# Shaping a minibinder for an HxlR family regulator

A binder for this site has to cover exposed tryptophans and aliphatic side chains that lie among charged and hydrogen-bonding groups. Burying nonpolar surface generally helps association, but taking water away from a polar group is costly unless a new partner replaces it. The target is an HxlR family transcriptional regulator from Streptomyces, and the binder is a helical protein of 86 residues.

Target sequence: MTRERAQDPNVCGVTAAIAVIDGKWKTVLLWVLESGPHRPAELRRRLPGLSEKVLTQALREMETDGLVHREVHDVLPLKTVYSLTDFGRELSEALAPLSDWGHRRLEKMAAP

Starting binder: SSALERRARALRKAYLFIYDYVRAAAEDGVDVSRDDLEEVIKVAYRMYIGADDDDDDDDELFATDEYREFRRDMFDFIRRVRAELA

Predicted structure:
Amino acid sequence: MTRERAQDPNVCGVTAAIAVIDGKWKTVLLWVLESGPHRPAELRRRLPGLSEKVLTQALREMETDGLVHREVHDVLPLKTVYSLTDFGRELSEALAPLSDWGHRRLEKMAAP
Amino acid sequence: SSALERRARALRKAYLFIYDYVRAAAEDGVDVSRDDLEEVIKVAYRMYIGADDDDDDDDELFATDEYREFRRDMFDFIRRVRAELA
């Protein structure tokens, strides 16, 4: 059931898109990476509370889903840099109308 | 006016970024200090004003009244989100 929802090309496109951002830190990382490439240490500095283990797992999953590109520089010490792929930027743009809808819901929370 | 709509969308995106962060930190059981929250608010502010990817150091950006009002609004919002998530 869950596997067919995520892996079956006949599953609703919305469900497929939700599956690739299904993870509490993935949308946060998507937003930060829109500003440009980041080393893992920079991501953790900008997102206090995000542990190295959680970050590494999220970035690996996003790489597997084609949303981020991992580049390793052959300079000691080795530097790893993550950036959005073109596909990842397309997802970010596709989320804009959903973000607008979500904000209208959040306006009720922000009202005094 | 198209410029007003773009500005409003940018602000809404900044609020959603802050909401997503606060929810993720709360779900991980992380106690985030006020100084750490301000670092996140600065990330949101850069998104809001459309600052370029070069973010080495922009002390002038965060010394403005515009930023102080944004920060105050975001701290107020964070308080409300935390209360709802509790």
């Amino acid at each position: 059931m869950t596997r067919e929802r995520a892996q079956d090309p006949n599953v609703c496109g919305v469900t497929a898109a939700i599956a690739v951002i299904d993870g509490k830190w993935k949308t946060v990382l998507l937003w930060v990476l829109e500003s440009g490439p980041h080393r893992p240490a920079e991501l953790r500095r900008r997102l206090p509370g995000l542990s190295e283990k959680v970050l590494t797992q999220a970035l690996r999953e996003m790489e597997t889903d084609g949303l981020v590109h991992r580049e390793v520089h052959d300079v000691l010490p080795l530097k790893t840099v993550y950036s959005l792929t073109d596909f990842g930027r397309e997802l970010s743009e596709a989320l804009a109308p959903l973000s607008d809808w979500g904000h209208r819901r959040l306006e009720k929370m922000a009202a005094p | 006016s198209s410029a007003l709509e773009r500005r409003a969308r940018a602000l809404r995106k900044a609020y959603l970024f802050i909401y997503d962060y606060v929810r993720a930190a709360a779900e991980d059981g992380v106690d985030v200090s006020r100084d750490d929250l301000e670092e996140v608010i600065k990330v949101a502010y850069r998104m809001y004003i459309g600052a370029d990817d070069d973010d080495d150091d922009d002390d002038e950006l965060f010394a403005t009244d515009e930023y102080r009002e944004f920060r105050r609004d975001m701290f107020d919002f964070i308080r409300r989100v935390r209360a709802e998530l509790a």

All structures and binding changes described here are computed predictions, not experimental observations. Each round alters the running best, initially the starting binder, and is compared with it. Substitutions are always in the binder, and the residues they contact belong to the target.

## Round 1

Arginine 9 to glutamine removes a charge from helix 1, where the arginine only grazes the target's Asp100. The substitution is predicted to be tolerated, and the running best stands. Glutamine makes the same glancing contact, so there is probably little to lose.

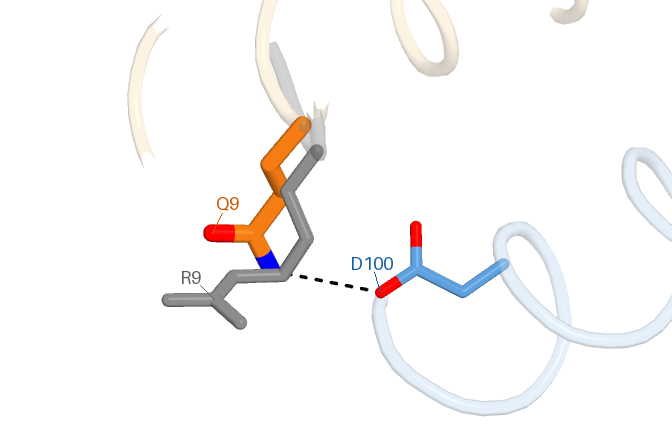
Arginine 9 to glutamine near target Asp100, with the old side chain gray, the new one orange and target residues blue. Here and below, any dashes link polar atoms that lie close in one sampled model; the text follows the consensus of the predictions, so the two can differ.

## Round 2

Alanine 25 to lysine, in helix 1, comes with aspartate 53 to phenylalanine, in a loop. The alanine brushes target Trp25, and the aspartate rests on Ser35. The pair is computed to be strongly unfavorable and is dropped. No reliable pose emerges, so neither crowding nor the altered charge can be singled out as the cause.

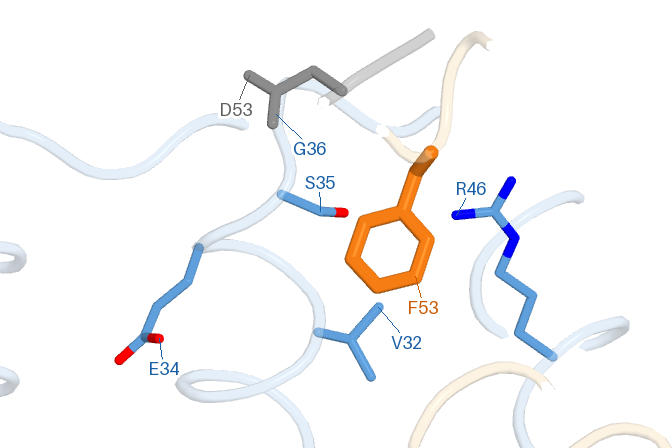
Aspartate 53 to phenylalanine, overlaid on the earlier pose near target Ser35 and Arg46.

## Round 3

Leucine 16 to phenylalanine is joined by arginine 80 to glycine. The leucine, in helix 1, lies against target Ser99, His103 and Leu106, while the helix 4 arginine skims Met109 and Ala110. Affinity is expected to stay about the same, and neither is kept. Phe16 contacts Trp31 and Ser99, apparently trading one packing arrangement for another, and Gly80 has no lasting contact.

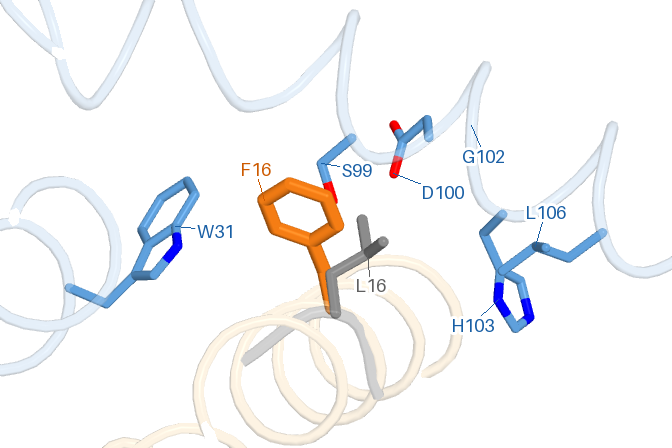
Leucine 16 to phenylalanine among target Trp31, Ser99, His103 and Leu106.

## Round 4

Glutamate 39 to valine, in helix 2, accompanies aspartate 52 to proline, in a loop. Neither acid has a consistent target contact. Together the substitutions are expected to enhance affinity, and both enter the running best. Val39 packs against target Arg46 and Pro48, whose hydrocarbon portions suit a nonpolar neighbor. Pro52 still has no steady partner but may stiffen the loop, so the credit cannot be divided.

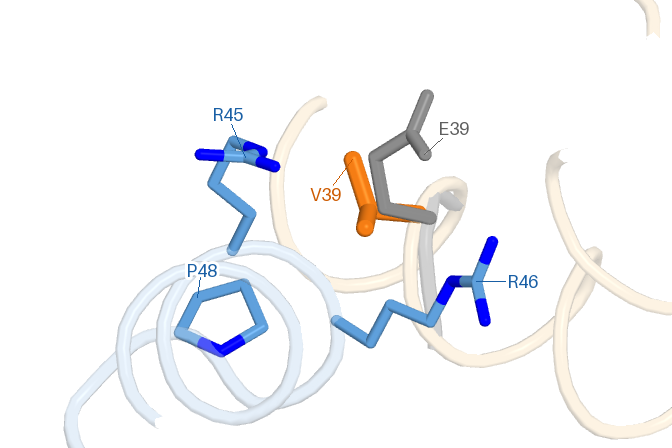
Glutamate 39 to valine beside target Arg45, Arg46 and Pro48.

## Round 5

Tyrosine 21 to tryptophan and aspartate 28 to arginine both alter helix 1. The tyrosine packs against target Trp25, Leu47 and Pro48 and hydrogen-bonds to the Pro48 backbone. The aspartate forms a salt bridge with Lys24 and a hydrogen bond with Trp25.

The combination is predicted to be severely damaging and is set aside. The model cannot place this variant with confidence. Tryptophan lacks the tyrosine hydroxyl, and arginine would bring positive charge toward Lys24; either could be responsible.

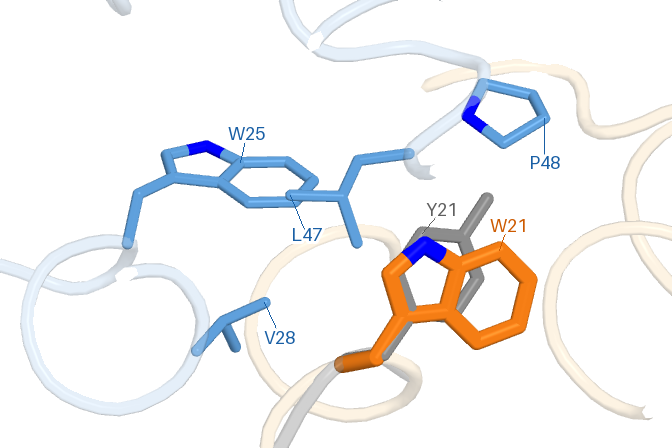
Tyrosine 21 to tryptophan, superimposed on the earlier pose near target Trp25, Leu47 and Pro48.

## Round 6

Alanine 24 to tryptophan and aspartate 36 to tryptophan add bulk to helices 1 and 2. The alanine sits against target Lys24 and Trp25, the aspartate against Pro48. Affinity is expected to fall sharply, so the running best stays. With no dependable pose to inspect, a clash involving one or both rings is only a guess.

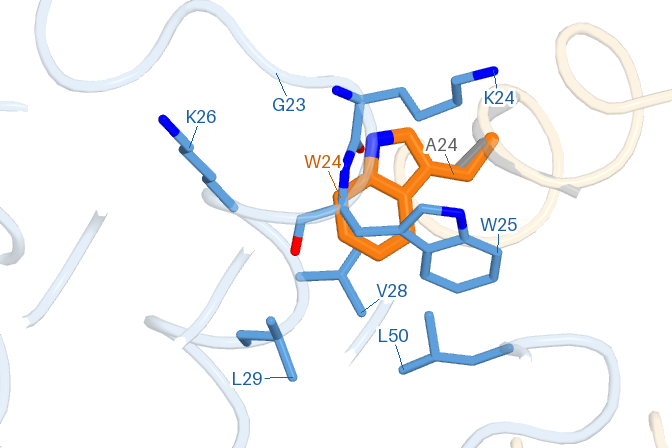
Alanine 24 to tryptophan, placed on the earlier pose near target Gly23, Lys24 and Trp25.

## Round 7

Glutamate 27 to phenylalanine is paired with aspartate 54 to proline. The helix 1 glutamate leans on target Lys24, and the loop aspartate scarcely reaches Arg46. The result is computed to be neutral and is not retained. Phe27 keeps the Lys24 contact, and Pro54 makes a backbone hydrogen bond to Arg46. However, binder Asp28 loses its salt bridge to Lys24, and binder Arg23 now lies near that like charge, so gains and losses may cancel.

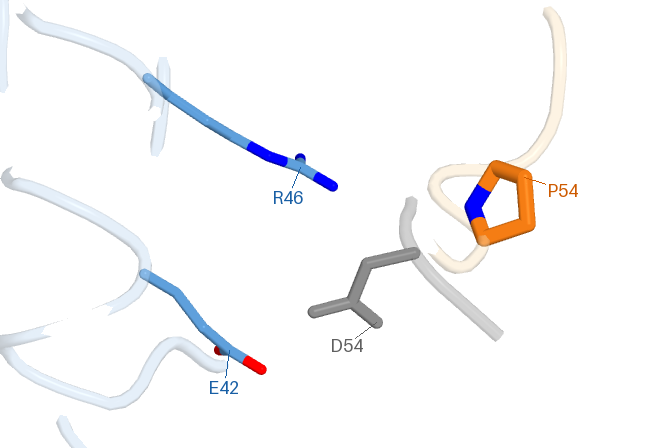
Aspartate 54 to proline near target Glu42 and Arg46.

## Round 8

Aspartate 20 to leucine replaces a helix 1 residue that hydrogen-bonds to target Thr27. This is predicted to be advantageous and becomes part of the running best. Leu20 packs on Thr27 and Trp31, although binder Leu16 loses touch with His103 and binder Phe17 with Leu47. Covering the threonine methyl and the indole ring is probably worth more than a hydrogen bond that requires partly desolvating a carboxylate.

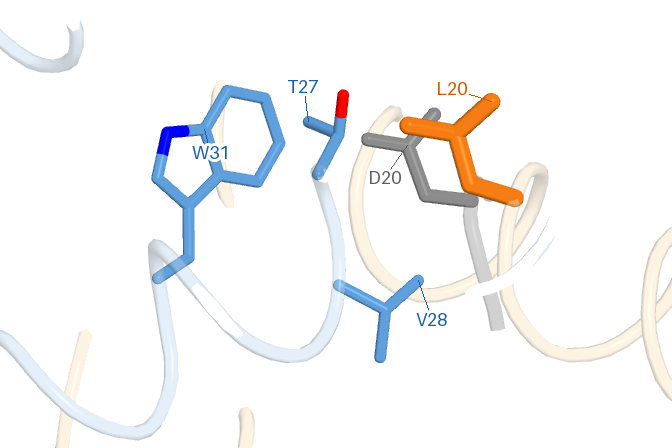
Aspartate 20 to leucine beside target Thr27, Val28 and Trp31.

## Round 9

Valine 30 to alanine trims a loop residue resting on target Gly49. The computed effect is negligible, and valine stays for now. Alanine still reaches Gly49, and binder Ala25 settles against Trp25, suggesting that the extra methyl groups of valine are dispensable.

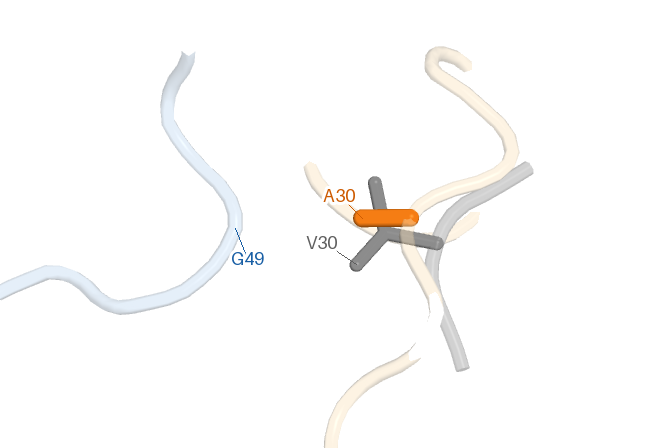
Valine 30 to alanine next to target Gly49.

## Round 10

Glutamate 27 to tyrosine comes with aspartate 53 to tryptophan. The glutamate touches target Lys24, while the aspartate now hydrogen-bonds to Ser35 and His38 and lies against Arg46. The pair is predicted to be tolerated, without displacing the running best.

Tyr27 stays on Lys24, but binder Asp28 again loses its salt bridge. Trp53 packs on Ser35, His38 and Arg46 and hydrogen-bonds to Ser35. Since a large ring fits here, Lys25 becomes the likelier culprit in round 2, though the surrounding binder has changed.

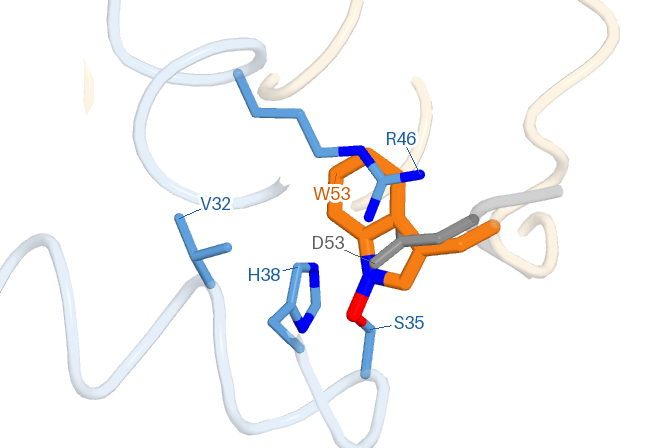
Aspartate 53 to tryptophan among target Ser35, His38 and Arg46.

## Round 11

Leucine 16 to aspartate is combined with valine 30 to alanine. The leucine currently contacts target Trp31 and Ser99, and the valine contacts Gly49. This variant is computed to be favorable, and both substitutions are carried forward.

Asp16 packs against Trp31 and His103 and hydrogen-bonds to Ser99 and His103, while Ala30 remains on Gly49. Because Ala30 alone made little difference in round 9, the gain most likely comes from Asp16. Its carboxylate can pair with polar side chains that leucine and phenylalanine could only lean on.

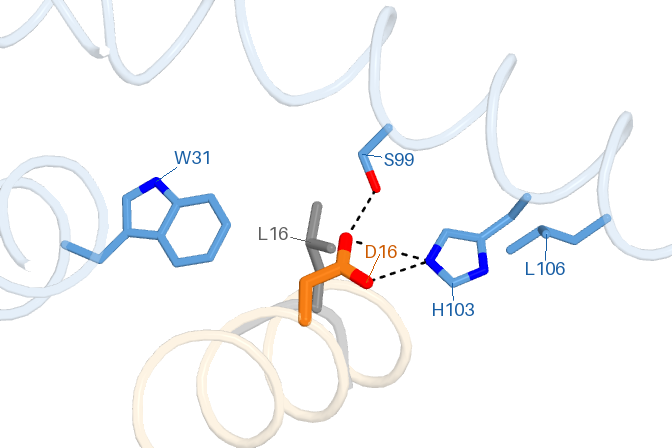
Leucine 16 to aspartate near target Trp31, Ser99 and His103.

## Round 12

Valine 39 to methionine lengthens the side chain lying on target Arg46 and Pro48. Little change in affinity is expected, so valine remains. Methionine has the same partners, suggesting that extra reach adds nothing here.

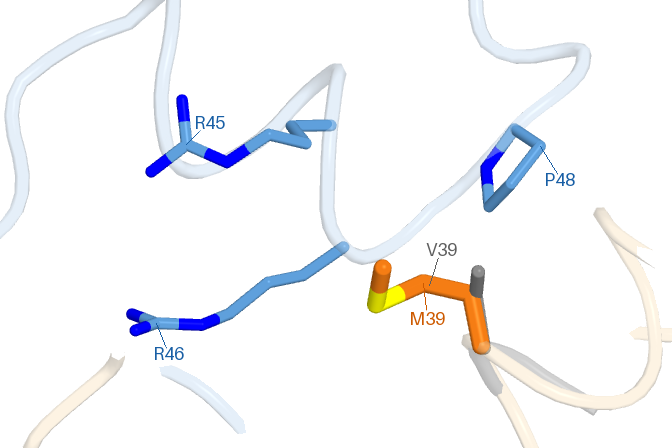
Valine 39 to methionine beside target Arg46 and Pro48.

## Round 13

Alanine 24 to tryptophan returns on its own, at the position facing target Lys24 and Trp25. It is predicted to be tolerated but is not adopted. The ring keeps both contacts and extends to Gly23. This points toward Trp36, or the two rings together, as the trouble in round 6, although that round used an earlier binder.

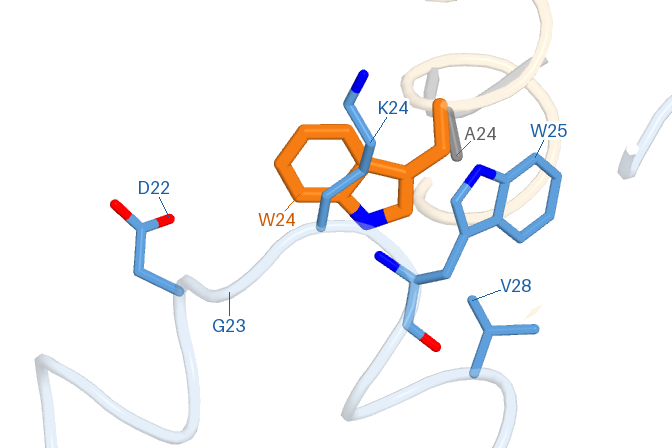
Alanine 24 to tryptophan against target Gly23, Lys24 and Trp25.

## Round 14

Arginine 12 to threonine and alanine 25 to valine both fall in helix 1. The arginine forms a salt bridge with target Asp100 and packs on His103, and the alanine just reaches Trp25. The computed result is essentially unchanged, and neither is kept. Thr12 retains His103 and Val25 packs on Trp25, but Asp100 loses its salt bridges to binder positions 9 and 12. Those may contribute little, or the added packing may compensate.

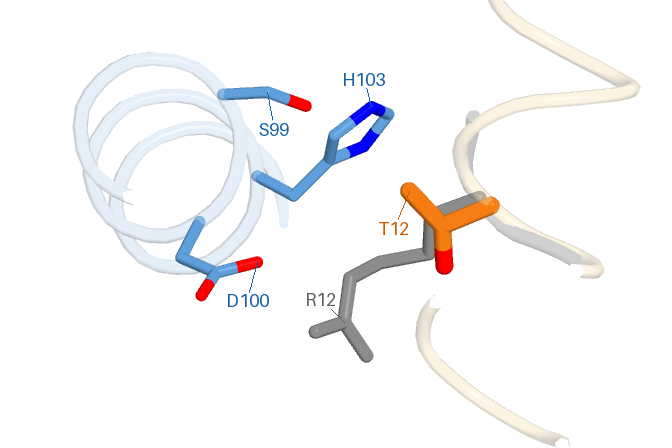
Arginine 12 to threonine near target Asp100 and His103.

## Round 15

Aspartate 53 to alanine removes a side chain that hydrogen-bonds to target Ser35 and His38 and now forms a salt bridge with Arg46. The loss is predicted to be tolerated, leaving the running best as it is. Alanine makes only a backbone hydrogen bond to Arg46. Water may satisfy these target groups nearly as well as the aspartate does.

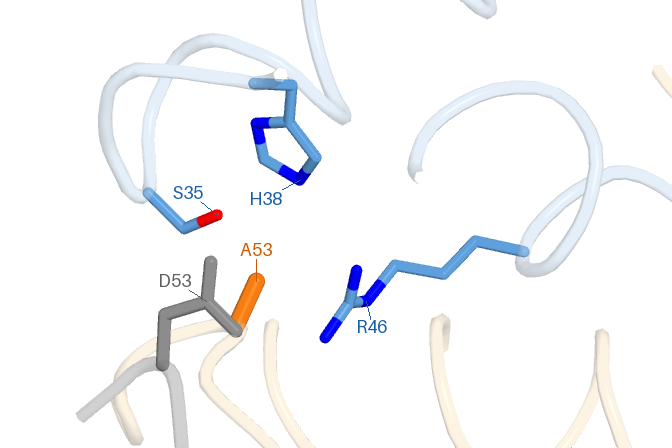
Aspartate 53 to alanine near target Ser35, His38 and Arg46.

## Round 16

Tyrosine 21 to arginine is made with aspartate 28 to asparagine. The tyrosine still lies against target Trp25, Leu47 and Pro48, and the aspartate still engages Lys24 and Trp25. The pair is expected to reduce affinity greatly and is discarded.

No trustworthy pose is found. Suspicion falls more on the loss of tyrosine, since the Asp28 salt bridge disappeared without a net penalty in rounds 7 and 10, but neither position has been changed alone.

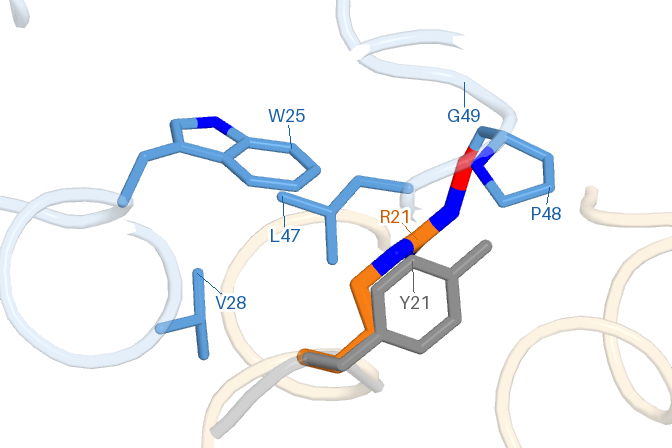
Tyrosine 21 to arginine near target Trp25, Leu47 and Pro48.

## Round 17

Valine 40 to alanine shortens a helix 2 residue that packs on target Pro48. The substitution is computed to be neutral and is not taken up. Alanine leaves Pro48 and only grazes Arg46; neighboring binder residues may cover the proline well enough.

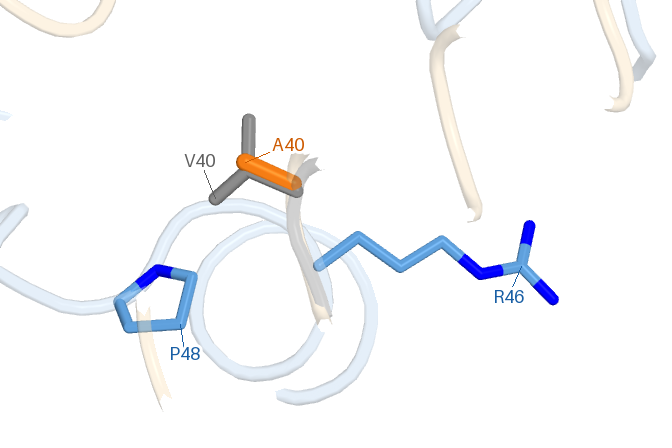
Valine 40 to alanine near target Arg46 and Pro48.

## What this target wants

The best design overall comes from round 11 and carries Asp16, Leu20, Ala30, Val39 and Pro52. It has a confidently modelled interface and is predicted to bind far better than the starting binder.

Final binder: SSALERRARALRKAYDFIYLYVRAAAEDGADVSRDDLEVVIKVAYRMYIGAPDDDDDDDELFATDEYREFRRDMFDFIRRVRAELA

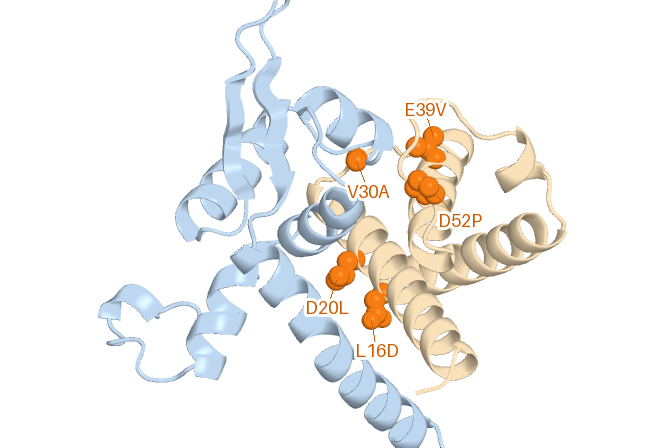
The final complex, with the target pale blue, the binder pale orange and side chains that differ from the start as orange spheres.

The predictions favor a nonpolar center, with binder Leu20 on target Thr27 and Trp31, alongside the untested Phe17 and Met47 on Trp31 and Val32. Next to it, they favor a short hydrogen-bonding side chain, aspartate, at binder position 16, facing Ser99 and His103. Valine or methionine suits binder position 39 over Arg46 and Pro48, though the original gain is shared with Pro52.

Binder Tyr21 and Asp28 are best preserved, with the aromatic ring against target Trp25, Leu47 and Pro48 and the acid beside Lys24. Both attempts to replace them together are predicted to be very damaging. Lysine at binder position 25 and tryptophan at 36 also warrant caution, although neither was tried alone. Binder positions 9, 12, 24, 27, 30, 40 and 53 appear more forgiving, and the larger side chains tried among them bring no predicted gain.